# Tuning a nanobody against a START-like domain

The starting design is a nanobody (VHH) modelled against a START-like domain-containing protein from Bacteroidota. Its CDR3 lies across an aromatic patch, while basic side chains from all three CDRs face an acidic stretch nearby.

Target sequence: MDRKKFKVEFLFRASPKIVYSFLSTPDNLTRWFCDDCNLVDGQFSFDWEGNEEIAFLLESQEDSYLRLQWEDFPDEYLEYKMSRSEVTAETILEITAFCDEDEVEEEKDFWATQMESLRRAMGG

Starting nanobody: QLQLVESGGGLVQAGGSMRLSCAASGTFSDIRMGWHRQAPGKQRELVAKISRGKISYDDSVKGRFTISRDNTKNTVYLQMNSLKVEDTAVYYCAARANPFSLVHYWGQGTQVTVSS

Computed backbone of the complex, before any changes:
């Protein structure tokens, strides 16, 4: 199955600092992303329903950028970029991820649902 | 951790039918499951998958194989009809337990042998 890189973009009223903290800290990640989370020496341990998954924090820039690599897929990554809209002063979050070619639209819809959960976790 | 157990394989004559089962141990709310197979000397290939209500088949099995799921038992089935000698392979169940992750869990496989 061909693997496809795709991007999705979302807007948040929360500042880039707040958005970054909800993408990068274990306590905030458990509010929307996973059931449990630890981060030790650049290694995330995430839990979903008793299944542990490991991701490496490959690169980060505070309040603007994160890239995670899943342990079992070294050529693929989950990437977050944060910037400010010059027009509205909202935070623009761009997500880059990978999936099977025939799943791209399904994965974009899934991310849209998850970003609504993130929005609720951050303020409201 | 998620574990997958395949069953239902064996020997069958060409033109016959067989049903494979894959039971997932543990609990997930969003299981994407499928079947792969590996014939002797060949690479493992996708046969069928279920992903969030969408079903996909390899062209070589369309119309002959049917994948289905019993959500109450975390079990996926592969009904194989009109079997051909070329369907001979070890059949593997695969699943993703993590909604954001690309990690797959694999069963140990079950042998299907189709005799002429």
């Amino acid at each position: 199955m061909d693997r496809k890189k795709f991007k999705v973009e979302f807007l948040f009223r929360a500042s880039p600092k707040i958005v970054y903290s909800f993408l990068s800290t274990p306590d905030n990640l458990t509010r929307w992303f996973c059931d449990d989370c630890n981060l030790v020496d650049g290694q995330f341990s995430f839990d979903w329903e008793g299944n542990e998954e490991i991701a490496f924090l490959l690169e980060s820039q505070e309040d603007s950028y994160l890239r995670l690599q899943w342990e079992d897929f070294p050529d693929e990554y989950l990437e977050y970029k944060m910037s400010r809209s010059e027009v509205t002063a909202e935070t623009i979050l761009e997500i880059t991820a990978f999936c099977d070619e025939d799943e791209v639209e399904e994965e974009k819809d899934f991310w849209a649902t998850q970003m609504e959960s993130l929005r609720r976790a951050m303020g409201g | 951790q998620l574990q997958l157990v395949e069953s239902g394989g064996g020997l069958v004559q060409a033109g016959g039918s067989m049903r494979l089962s894959c039971a997932a141990s543990g609990t997930f709310s969003d299981i994407r499951m499928g079947w792969h197979r590996q014939a002797p000397g060949k690479q493992r290939e996708l046969v069928a998958k279920i992903s969030r209500g969408k079903i996909s088949y390899d062209d070589s099995v369309k119309g002959r194989f049917t994948i289905s799921r019993d959500n109450t038992k975390n079990t996926v089935y592969l009904q194989m009809n009109s079997l051909k000698v070329e369907d001979t392979a070890v059949y593997y169940c695969a699943a993703r337990a993590n909604p954001f992750s690309l990690v797959h869990y694999w069963g140990q496989g079950t042998q299907v042998t189709v005799s002429s």

Numbering is sequential along each chain and follows no antibody scheme. Binder F100 sits among target F33, W48, F110, W111 and Q114, and binder L102 rests against target W70, F73 and E76. Binder R32, K49 and R96 form salt bridges with the acidic stretch, which includes target D100, D102, E103 and E107.

All structures and outcomes here are computed predictions, with nothing measured at the bench. Each candidate is built from and compared with the baseline, meaning the best design so far.

## 1. Position 102

Changing L to P at position 102 is predicted to be beneficial. Proline keeps this CDR3 position against target W70 and F73 but gives up leucine's contact with E76. Elsewhere, binder R32 and R96 gain salt bridges to the target's acidic helix, while binder S29 loses its hydrogen bonds to target E49. Proline packs well on aromatic rings and restricts the backbone, so it may hold the loop in a useful shape. This becomes the baseline.

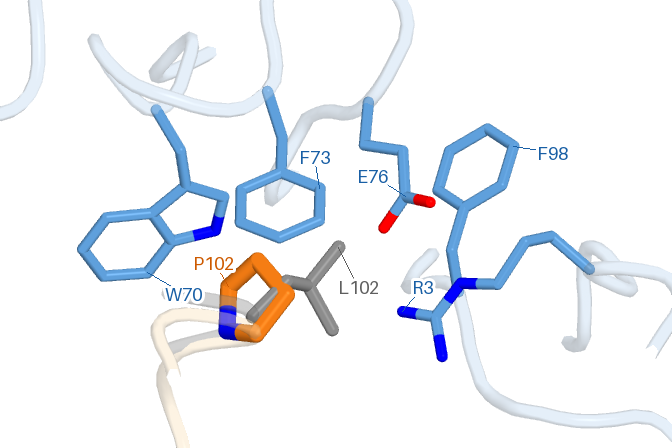
L to P at position 102 near target W70, F73 and E76, with the old side chain gray, the new one orange and target residues blue. In every panel, a dashed line is a polar contact in that particular model; some don't hold up in repeat predictions, and the text doesn't count them.

## 2. Positions 32 and 100

This candidate combines R to K at position 32 with F to S at position 100, and it underperforms in silico. In CDR1, lysine keeps the salt bridges to target E103 and E107 but loses the one to E106. Binder F100 contacts target W32, F33, W48, F110, W111 and Q114, whereas serine reaches only F33. Emptying that aromatic pocket is the likelier cost, though the changes are not tested separately.

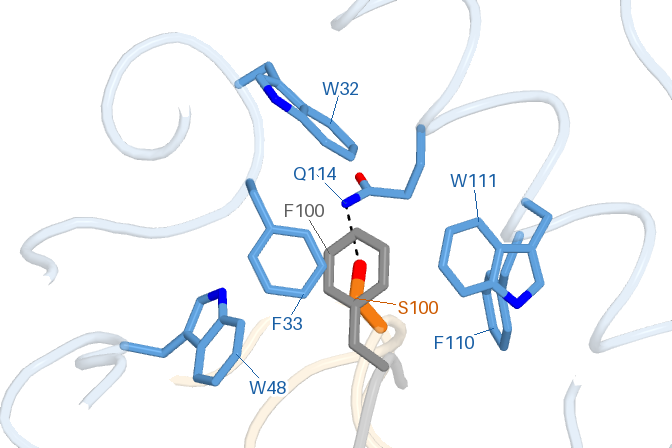
F to S at position 100 among target W32, F33, W48, F110, W111 and Q114.

## 3. Positions 54, 96 and 102

The changes are K to S at position 54, R to K at position 96 and P to R at position 102. The predicted effect is strongly negative. In the baseline, binder K54 hydrogen-bonds to the backbone of target D102, binder R96 pairs with target E103 and E107, and the proline lies against target W70 and F73. The candidate cannot be placed reliably on the target, so there are no new contacts to explain the drop.

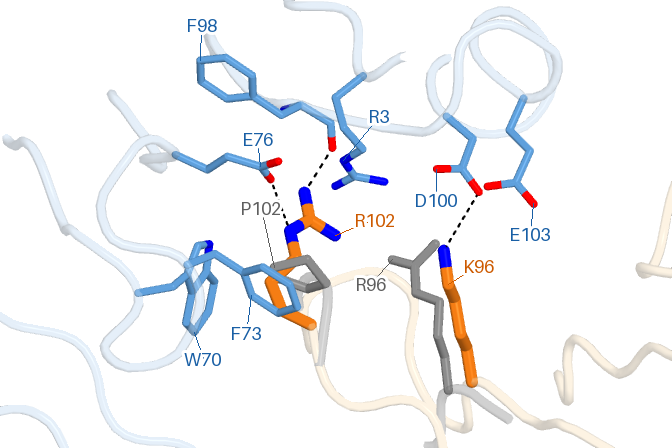
P to R at position 102 and R to K at position 96, with target residues including W70, F73, D100 and E103.

## 4. Positions 32, 56 and 100

Together, R to L at position 32, S to N at position 56 and F to S at position 100 are expected to reduce affinity sharply. Leucine cannot replace arginine's salt bridges to target E103, E106 and E107, and asparagine loses the hydrogen bond to target D102. Binder S100 bonds to target Q114 but again leaves most of the pocket unfilled. Weakening the charged and aromatic regions at once probably explains the size of the loss.

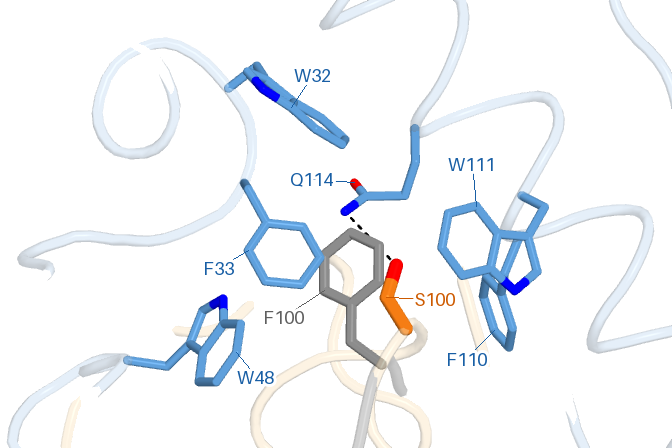
F to S at position 100, with target residues including F33, W48, F110 and Q114.

## 5. Positions 28 and 51

With F to S at position 28 and S to L at position 51, the candidate outperforms the baseline in silico. Binder F28 has no consistent partner, while serine there hydrogen-bonds to target E49 through both backbone and side chain. In CDR2, leucine gives up a hydrogen bond to target E106 and only grazes E103. Binder K54 gains a salt bridge as R32 and R96 lose some pairing. The new CDR1 bonds are a plausible but unisolated source of the gain. Both changes carry forward.

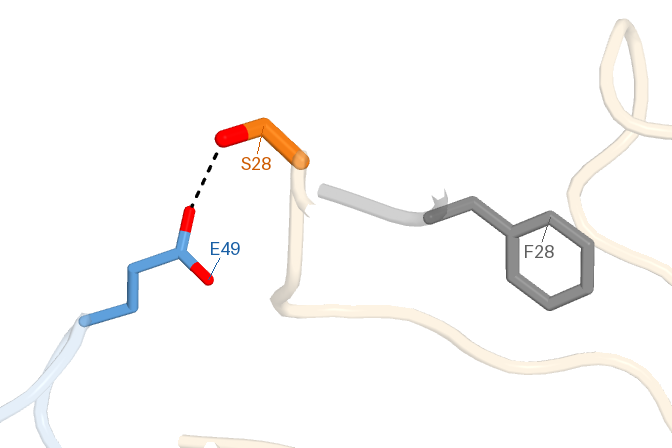
F to S at position 28 beside target E49, with the old binder laid onto the new pose.

## 6. Positions 28, 56 and 100

Next come S to D at position 28, S to E at position 56 and F to L at position 100, a set predicted to be strongly deleterious. The serines hydrogen-bond to target E49 and D102 respectively, and their replacements put negative charge beside those same acids. Leucine stays in the aromatic pocket but misses target W32 and W48. Charge repulsion and poorer filling could both contribute.

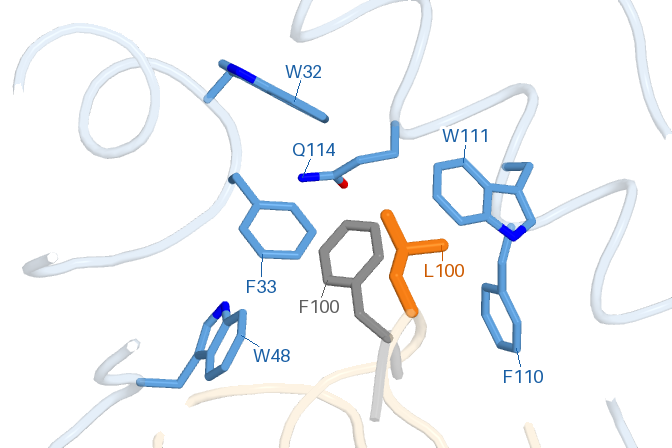
F to L at position 100 among target W32, F33, W48, F110, W111 and Q114.

## 7. Positions 29 and 102

This candidate carries S to M at position 29 and P to N at position 102, and it underperforms by a wide margin in silico. Position 29 makes only glancing contact either way. Asparagine gains hydrogen bonds to target R3 and E76 and keeps F73, but loses W70. Those polar contacts may be a poor trade for proline's packing and rigidity, although methionine could share the blame.

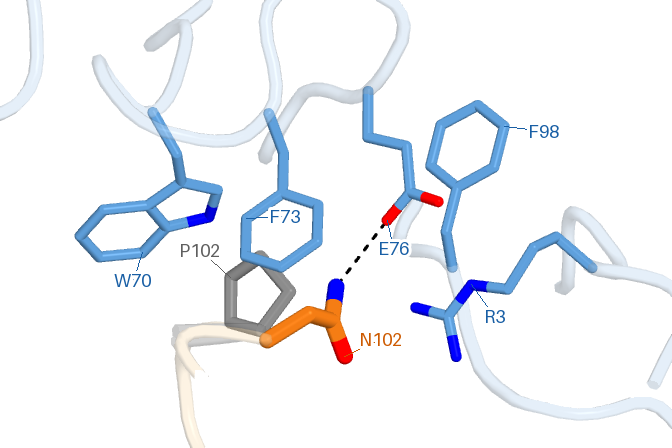
P to N at position 102 near target R3, W70, F73 and E76.

## 8. Position 52

On its own, R to S at position 52 is predicted to be neutral. The arginine merely brushes target E106 and F110, and serine makes no lasting contact. A positive charge near an acidic surface apparently adds little when it has no firm partner. The baseline keeps R52.

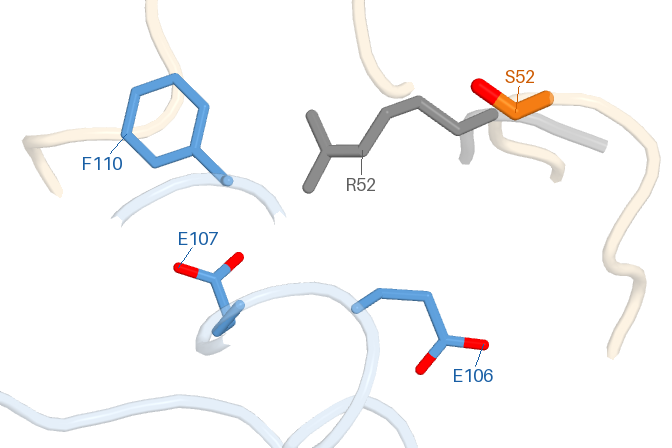
R to S at position 52 near target E106, E107 and F110.

## 9. Positions 97 and 99

Pairing A to L at position 97 with P to V at position 99 leaves predicted affinity about the same. Leucine adds target W48 to alanine's contact with N51, and valine adds target E107 to proline's contact with F110. Binder N98 loses a hydrogen bond to target E53, which may offset the extra packing. The baseline is unchanged.

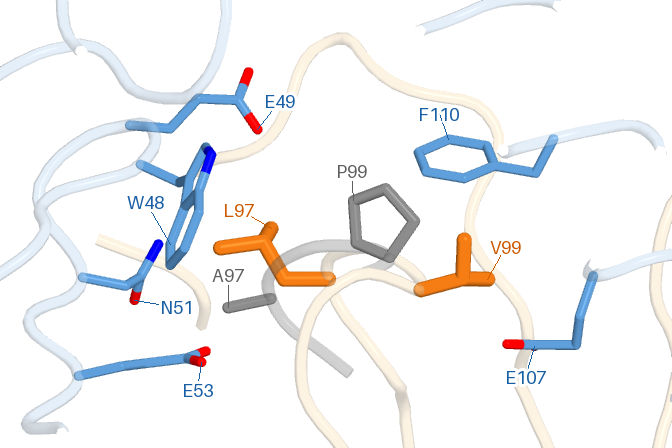
A to L at position 97 and P to V at position 99, with target residues including W48, N51, E107 and F110.

## 10. Positions 53, 97 and 101

The changes are G to K at position 53, A to L at position 97 and S to T at position 101. Together they are expected to enhance affinity. Where glycine has no stable contact, lysine forms a salt bridge with target D109, extending the charge pairing along the acidic helix. Leucine again reaches target W48. Threonine keeps serine's hydrogen bond to target E53 and its contact with W70, and with its extra methyl group it also packs against W48 and E53.

Since L97 also appears in a neutral candidate, it is tempting to credit the other changes, but none is isolated. All three enter the baseline.

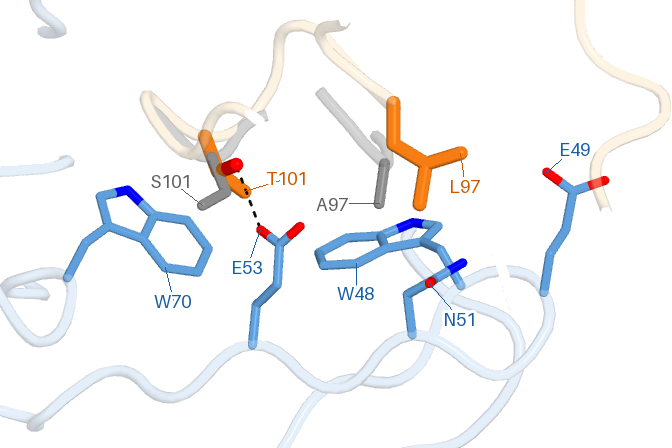
S to T at position 101 and A to L at position 97, with target residues including W48, N51, E53 and W70.

## 11. Positions 54 and 99

For K to T at position 54 with P to V at position 99, the predicted effect is negative. Threonine trades lysine's hold on target D102 for hydrogen bonds to E106. Valine spreads from target F110 onto E107, W111 and Q114, but binder F100 loses target F110 and binder T101 loses target W48. One reading is that valine gains contacts at its neighbours' expense in this version of the loop.

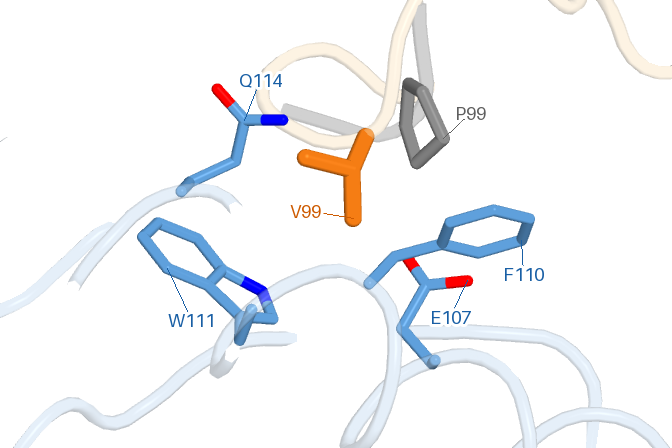
P to V at position 99 near target E107, F110, W111 and Q114.

## 12. Positions 49, 98 and 103

Combining K to H at position 49, N to I at position 98 and V to K at position 103 is predicted to be highly deleterious. Binder K49 bridges target D100, D102 and E103, whereas the shorter, mostly uncharged histidine hardly reaches E103. Position 98 stays against target W48, and the new lysine adds a salt bridge to target E53. Leaving the acidic cluster without its lysine looks like the main cost, though that is an inference.

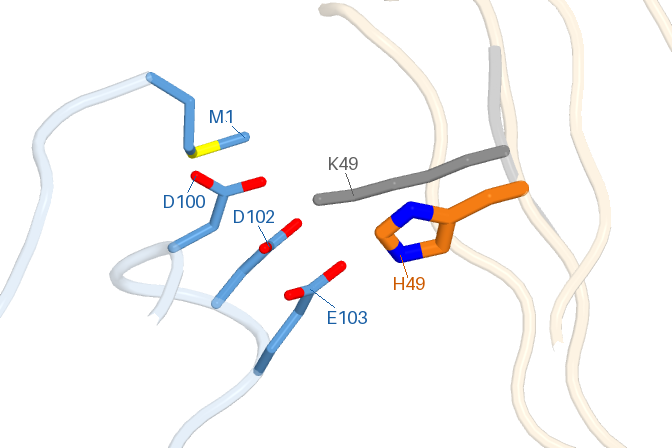
K to H at position 49 near target D100, D102 and E103.

## 13. Position 52

R to S at position 52, now made on the newer baseline, is neutral in silico. Here arginine lies against target E106 and bonds to it through the backbone. Serine keeps the backbone bond and adds one from its hydroxyl, which suggests the long side chain is dispensable. The baseline stays as it is.

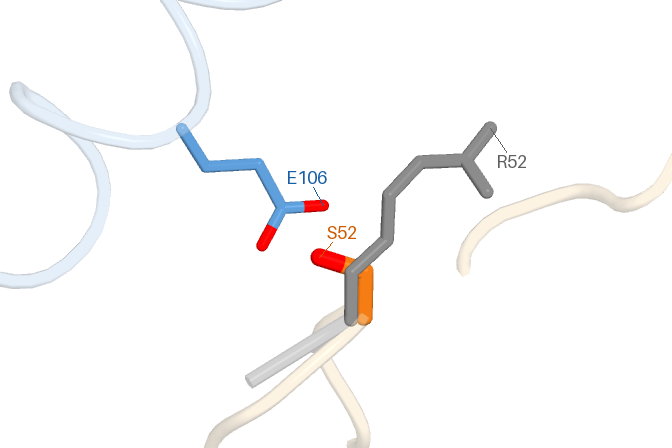
R to S at position 52 beside target E106.

## 14. Positions 51, 56 and 99

This candidate has L to G at position 51, S to A at position 56 and P to I at position 99, and is expected to reduce affinity. Glycine removes leucine's packing against target E103 and E106, and alanine lacks the hydroxyl that bonds to target D102. Binder K54 also lets go of that aspartate. Isoleucine adds contact with target E107, but binder T101 loses its hydrogen bond to target E53. A looser CDR2 and a disturbed CDR3 are both possible causes.

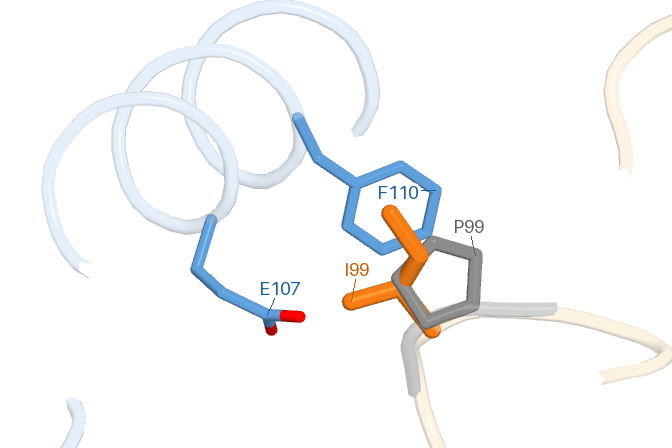
P to I at position 99 near target E107 and F110.

## 15. Position 103

Changing V to L at position 103 has essentially no predicted effect. Both side chains rest against target E53, and the longer leucine also reaches F73. The added hydrophobic contact brings no evident benefit, so valine stays.

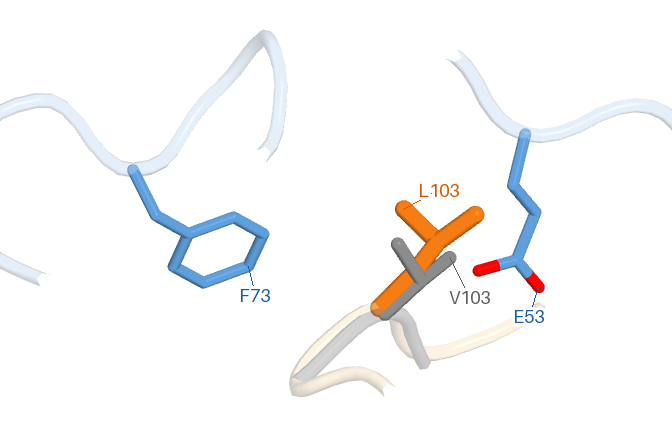
V to L at position 103 near target E53 and F73.

## 16. Positions 31, 52 and 54

The combination of I to L at position 31, R to S at position 52 and K to T at position 54 is predicted to be neutral. Position 31 has no regular target contact in either form. Serine and threonine both hydrogen-bond to target E106, perhaps compensating for lysine's lost contact with target D102. Tolerance of T54 here points toward V99 as the trouble in candidate 11, although the accompanying changes differ. Nothing carries forward.

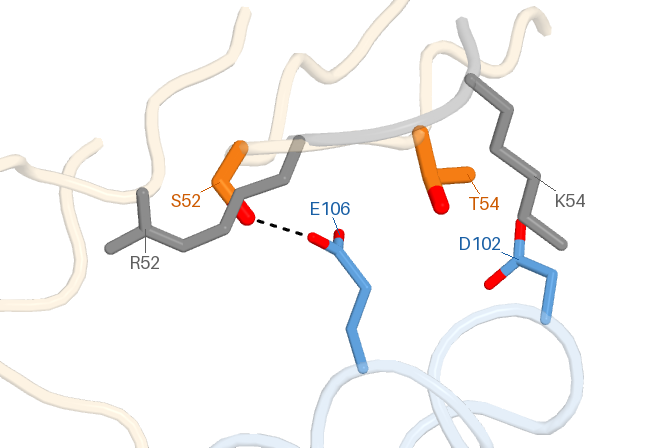
K to T at position 54 and R to S at position 52 near target D102 and E106.

## 17. Positions 29 and 99

With S to F at position 29 and P to I at position 99, the candidate underperforms heavily in silico. Serine's hydrogen bond to target E49 disappears, and phenylalanine finds no settled partner. Isoleucine reaches beyond target F110 to W111 and Q114. Meanwhile, binder R32 abandons target E106 and E107 for D100, and binder R52 loses its backbone bond to target E106. This suggests a shift in how the nanobody sits, which either change could cause.

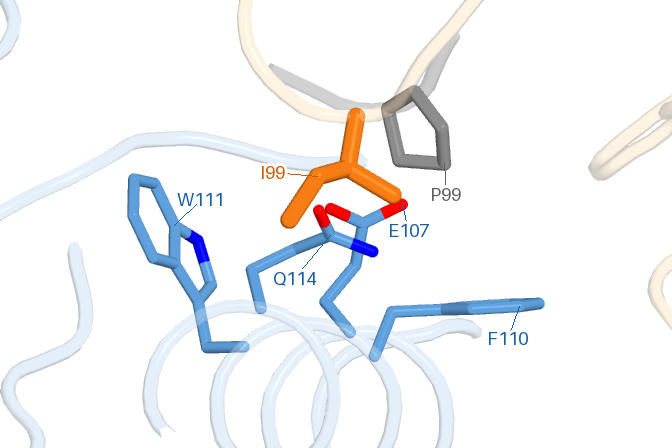
P to I at position 99 near target E107, F110, W111 and Q114.

## The resulting design

The best design overall is candidate 10, which far outperforms the start in silico and has a confidently predicted interface. It differs from the start by carrying S28, L51, K53, L97, T101 and P102.

Final nanobody: QLQLVESGGGLVQAGGSMRLSCAASGTSSDIRMGWHRQAPGKQRELVAKILRKKISYDDSVKGRFTISRDNTKNTVYLQMNSLKVEDTAVYYCAARLNPFTPVHYWGQGTQVTVSS

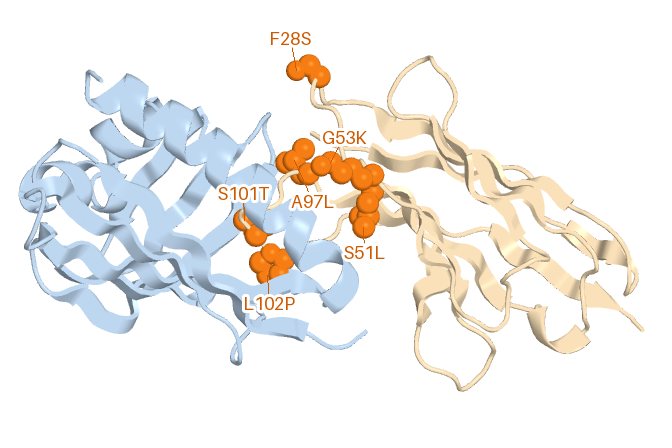
The whole final complex, with the target pale blue, the binder pale orange and side chains that differ from the start as orange spheres.

## What this target wants from a binder

The predictions favor a CDR3 that fills the aromatic patch. Binder F100 appears central, since every candidate with a smaller residue there fares worse, though always alongside other changes. Proline at position 102, against target W70 and F73, is the only gain traced to a single change. Binder L97 and T101 add packing around target W48, with the threonine hydroxyl bonding to target E53.

Along the acidic stretch, the predictions favor positive side chains with definite partners: binder R32, K49, K53 and R96. Small hydrogen-bond donors suit binder positions 28 and 29, facing target E49, and position 56, facing target D102. There is some freedom elsewhere, as serine at position 52 and leucine at position 103 are each predicted to be neutral.

The warnings come from combined changes and are less certain. The predictions argue against placing acids beside target E49 or D102, removing the charge at binder positions 32 or 49, adding bulk at position 29, or swapping P102 for a polar residue. They also favor keeping binder P99: valine and isoleucine touch more of the target there, yet no candidate carrying either improves on its baseline.